# Side-chain substitutions in a minibinder against a dioxygenase family protein

The target was a 2,4'-dihydroxyacetophenone dioxygenase family protein from Bacillaceae.

Target sequence: MTTKAGQVLDANYVADESIPWVPFFNTEVKFHKINMVTGEVVVTLKAKPGIQLPIHVHHGTVILYTISGQWGYLEHDWVAKANDVVYEPAASLHTFYTPADCEEDTLAFNIIQGALEFKDENGNTFLILNSAGALQMYKDHCEKLGIENPVDITKF

Starting binder sequence: MEETEEERRRRRRRRRARTKEQKEEQLKKALKFLEFLIGQLKNSGVDAEQLEKMVDSFMRWLESLLQ

All structures and binding effects described here were computed rather than measured.

## M to Q at position 1, E to L at 3, Q to F at 40, M to K at 54

Predicted affinity increased over the starting design with these substitutions. Binder Q40 had rested against target Q136, whereas F40 reached target L127 and G133, plausibly burying more nonpolar surface. K54 kept methionine's contact with target F126 and added a hydrogen bond to the target's T125 backbone. Positions 1 and 3 made no lasting contact. No single change could be credited, and the variant became the working design.

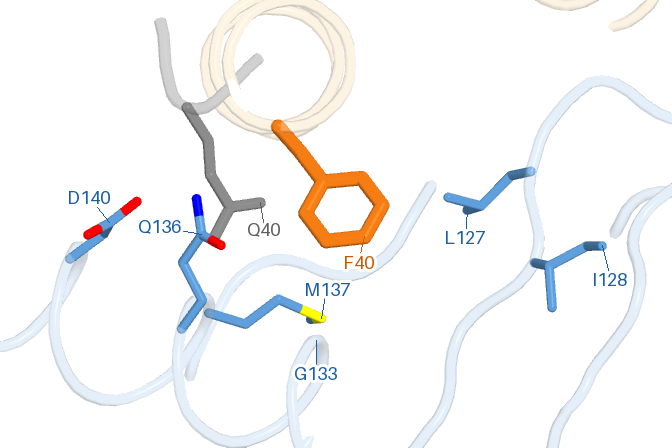
Q (gray) to F (orange) at position 40, with target residues including L127, G133 and Q136 in blue. Each close-up shows one of several predicted models, with close polar atoms joined by dashes; the discussion ignores those that don't recur across predictions.

## E to G at position 2, R to K at 10

With this pair in place, modelled binding was about the same. Neither position engaged the target steadily before or after, and the working design was kept.

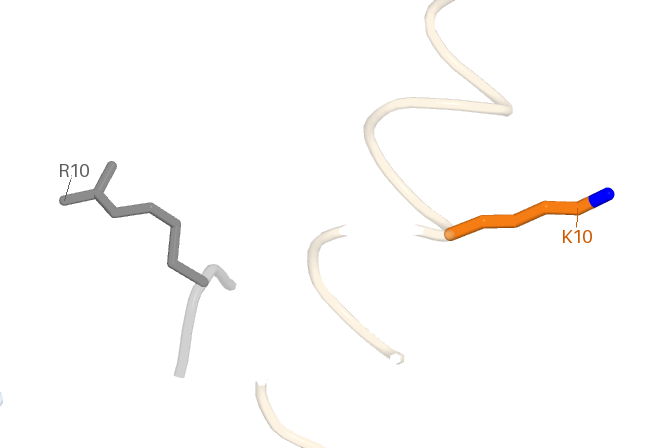
R to K at position 10, with the old binder overlaid on the new pose and no target residue nearby.

## R to D at position 18, E to K at 35, L to Y at 41, K to L at 54

Calculations indicated that this set disfavored complex formation, so it was dropped. The binder shifted: K35 lost glutamate's salt bridge to target K144, L54 lost the hydrogen bond to target T125, and D18 left target G50. These losses may have outweighed the contact Y41 made with target L127.

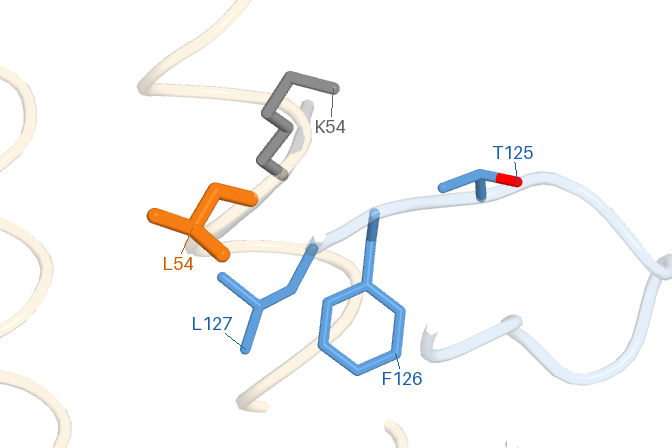
K to L at position 54, beside target T125, F126 and L127.

## R to Q at position 15, R to L at 18, F to W at 33, S to G at 57

This variant underperformed the working design in predicted binding. Binder F33 had nestled among target F24, F25, L127 and M137. The larger tryptophan hydrogen-bonded to the target's P23 backbone but gave up M137, while G57 lacked the hydroxyl that had bonded to target D120. Either loss could have contributed.

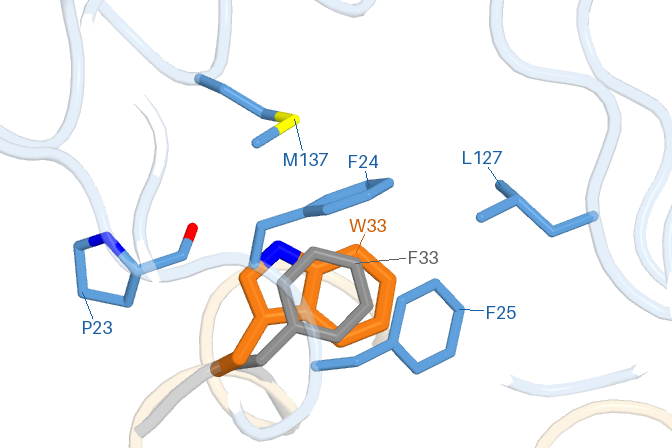
F to W at position 33, among target P23, F24, F25, L127 and M137.

## E to N at position 7, R to L at 18

Here predicted binding improved, and both substitutions entered the working design. The contacts did not explain the gain: position 7 had no steady partner, and L18 only grazed target G50, where arginine had packed.

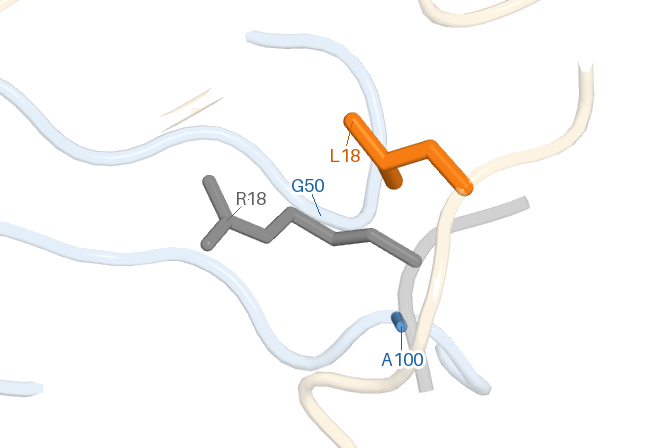
R to L at position 18, near target G50 and A100.

## R to E at position 15, E to Y at 25, F to L at 33, F to V at 40

Incorporating these changes was expected to reduce affinity sharply, and none was kept. The variant could not be placed reliably on the target. Shrinking binder F33 and F40 together may have removed too much hydrophobic packing around target L127.

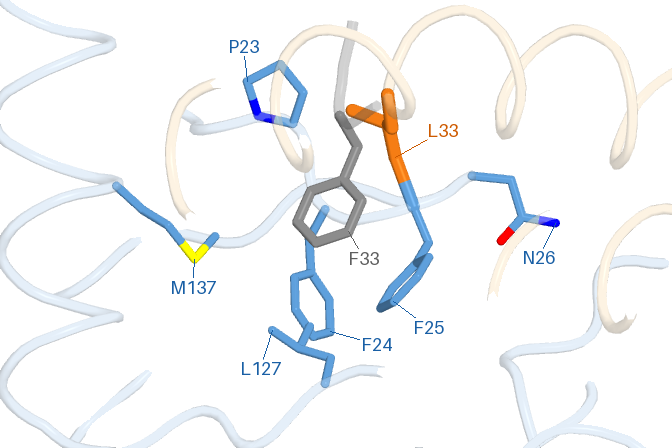
F to L at position 33, with target F24, F25, L127 and M137.

## R to E at position 14, N to R at 43

Computed affinity rose following these substitutions, and both joined the working design. Position 14 gave up a salt bridge to target D101, but R43, replacing an unengaged asparagine, paired with target D140 and lay against target Q136. Binder L3 and T4 also settled onto the target loop spanning L74 to D77. Together, these gains apparently outweighed the loss.

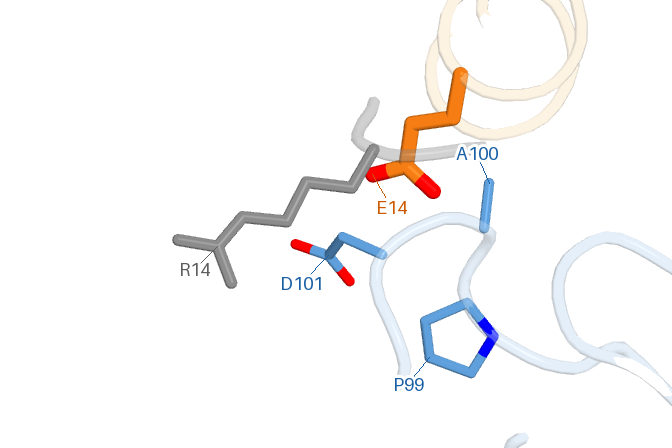
R to E at position 14, near target P99, A100 and D101.

## L to F at position 18, F to Q at 33, L to D at 41, S to M at 57

With these in place, predicted binding was far weaker than for the working design, and no dependable bound arrangement emerged. Putting polar glutamine into the greasy site of binder F33 was one plausible cause, and removing the serine that bonded to target D120 was another.

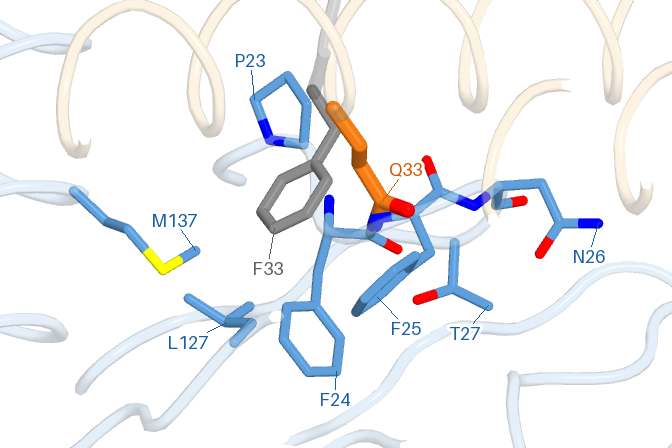
F to Q at position 33, overlaid on the earlier pose beside target F24, F25, L127 and M137.

## K to M at position 29, F to M at 58

By calculation, these methionines made complex formation less favorable, and they were discarded. Binder M29 still touched target N26 and E28 but, being uncharged, lost the salt bridge to the latter. M58 retained contact with target F25 and F126, though perhaps less snugly than an aromatic ring.

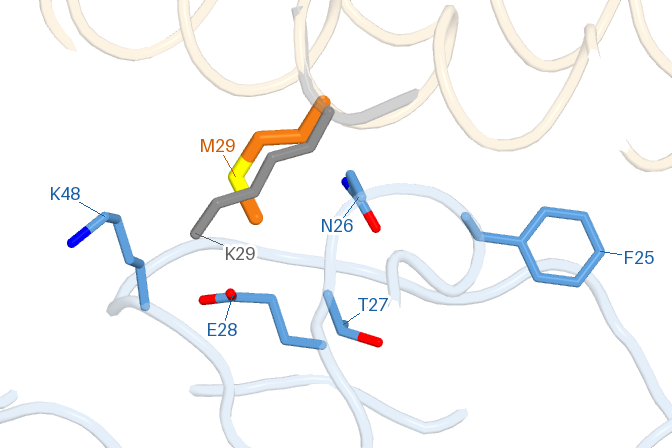
K to M at position 29, beside target N26, T27 and E28.

## E to D at position 14, L to Q at 41

The binder carrying this pair fell short of the working design in modelled binding. D14 and Q41 gained hydrogen bonds to the target backbone at A100 and F126, respectively, but binder L3 and T4 lost earlier loop contacts. The new bonds may not have repaid the cost of stripping water from polar groups.

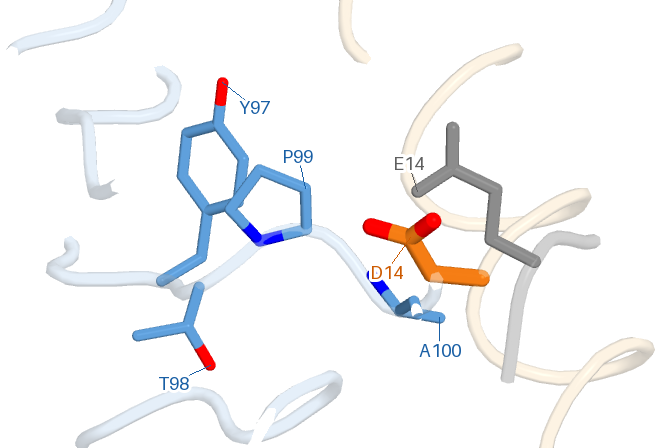
E to D at position 14, near target P99 and A100.

## R to G at position 11, Q to D at 26

Predicted binding deteriorated, leaving the working design unchanged. Binder Q26 had hydrogen-bonded to target N26 and the target's G50 backbone; the shorter aspartate did neither. G11 gained a backbone hydrogen bond to target Q52 but lost arginine's packing against target Y97, and may have loosened the first helix.

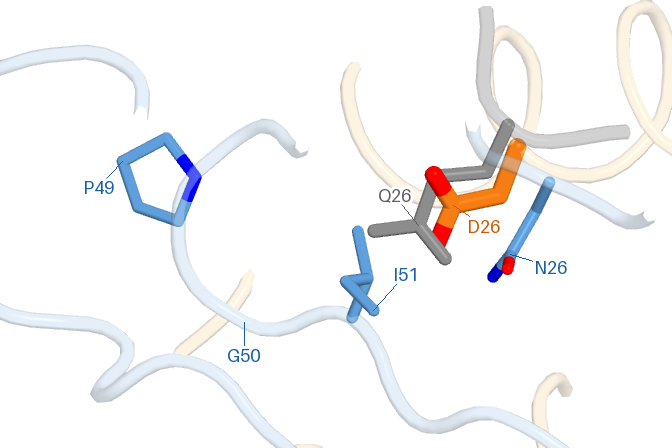
Q to D at position 26, beside target N26, G50 and I51.

## E to D at position 25, F to G at 33, E to K at 35, R to E at 43

These substitutions were predicted to cut affinity greatly and were rejected. The binder moved, G33 left the hydrophobic site largely empty, and the salt bridges to target K144 and D140 disappeared. E43 hydrogen-bonded to target Q136 but probably repelled target D140. Position 25 remained peripheral.

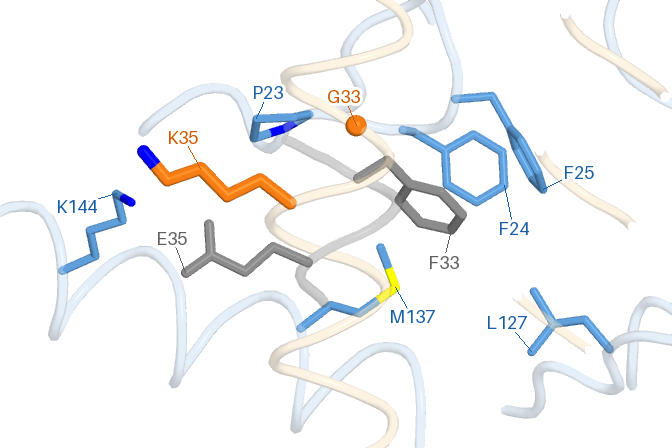
F to G at position 33 and E to K at 35, with target F24, F25, L127, M137 and K144.

## N to V at position 7, R to E at 15

Relative to the working design, computed affinity decreased. Binder N7 had by now formed hydrogen bonds to the target backbone at L74 and H76. Valine lay against that loop but had no polar group to offer, and E15 lost arginine's hydrogen bond to target Q52. Both losses plausibly mattered.

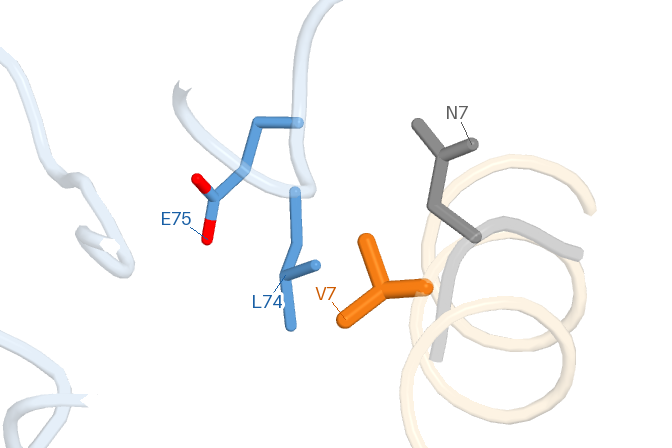
N to V at position 7, with the old binder overlaid on the new pose near target L74 and E75.

## E to Q at position 25, F to V at 33

With these substitutions, modelled binding was much weaker than for the working design. V33 touched target P23, F24 and F25 but no longer reached target L127 or M137. Because binder E25 had only brushed target K48, the missing ring was the likelier cause, although it was not tested alone.

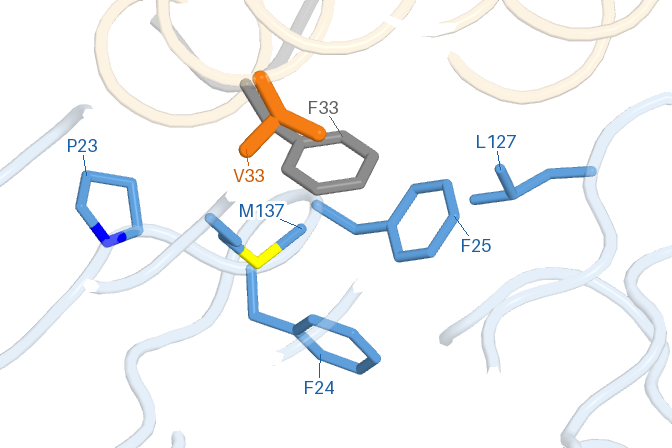
F to V at position 33, among target P23, F24, F25, L127 and M137.

## R to G at position 11, S to A at 57

The calculations suggested that this pair disfavored binding, so it was set aside. A57 stayed against target F126 but could not hydrogen-bond to target D120. G11 again exchanged packing on target Y97 for a backbone bond to target Q52, which apparently did not compensate.

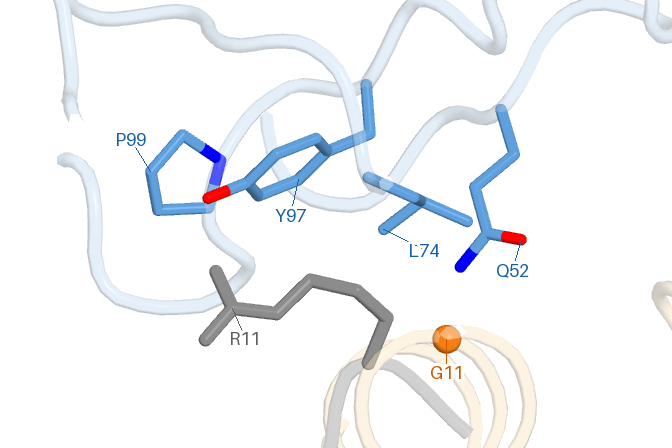
R to G at position 11, near target Q52 and Y97.

## L to E at position 3, A to L at 30

This variant trailed the working design badly in predicted binding. The binder repositioned, and position 3 left target H76 and D77 to sit near the like-charged target E121, despite which their backbones hydrogen-bonded. L30 contacted target F25 and N26 but lost alanine's backbone-to-backbone hydrogen bond with that phenylalanine, suggesting crowding.

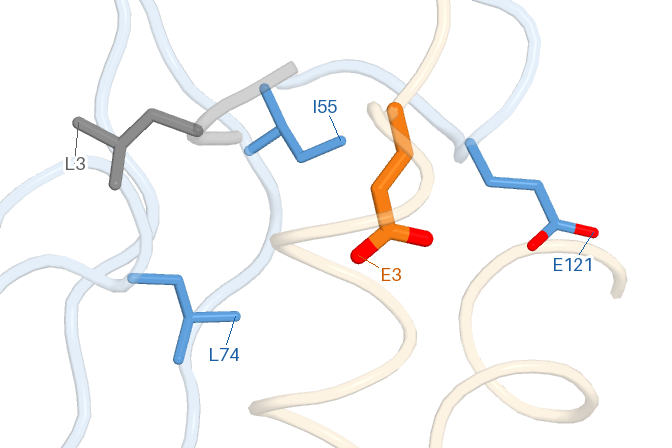
L to E at position 3, with the old binder overlaid on the new pose near target I55, L74 and E121.

## E to H at position 25, A to L at 30

Predicted binding deteriorated severely, and neither change was kept. H25, like glutamate, only skimmed target K48, while L30 again lost the backbone bond to target F25. The large decline in both leucine variants suggested that bulk at position 30 prevented a close approach.

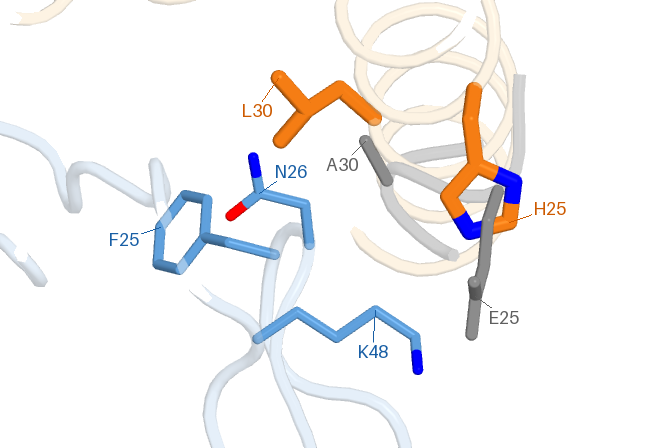
A to L at position 30 and E to H at 25, with target F25, N26 and K48.

## R to G at position 8, F to M at 36

Introducing this pair was expected to lower affinity, so the working design stood. G8 lost arginine's contact with target L74. M36 kept target M137 but traded target Q136 for V22 and P23. Binder L3 and T4 also lost loop contacts, as in many variants, so that end may have been only loosely anchored.

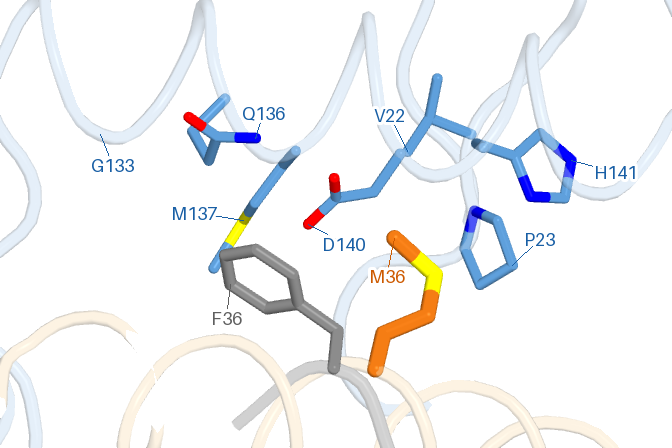
F to M at position 36, near target V22, P23, Q136 and M137.

## The final design and what the target wanted

The best design, predicted to bind far better than the start, carried M to Q at position 1, E to L at 3, E to N at 7, R to E at 14, R to L at 18, Q to F at 40, N to R at 43 and M to K at 54.

Final binder sequence: QELTEENRRRRRRERRALTKEQKEEQLKKALKFLEFLIGFLKRSGVDAEQLEKKVDSFMRWLESLLQ

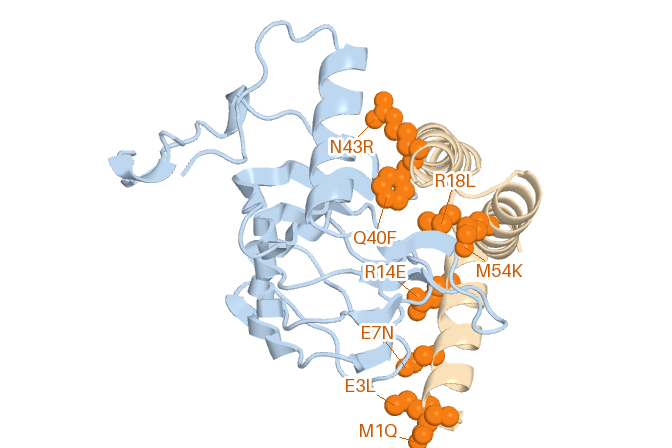
The final complex, with the target pale blue, the binder pale orange and the substituted side chains as orange spheres.

Because substitutions came in groups, preferences at single positions remained inferences. The predictions favored an aromatic core of binder F33, F36, F40 and F58 over target F24, F25, F126, L127 and M137, joined by binder L37 and W61, which were never varied. Phenylalanine at 33 and a small alanine at 30 had the strongest support.

Around that core, they favored complementary charges: binder K29, E35 and R43 opposite target E28, K144 and D140, respectively. They also favored hydrogen-bonding side chains at binder N7, R15, Q26, K54 and S57.

The changes to avoid, by these predictions, were replacing binder F33 with anything smaller, larger or more polar, adding bulk at 30, removing the paired charges or hydrogen-bonding groups, and putting glycine at helical contact positions.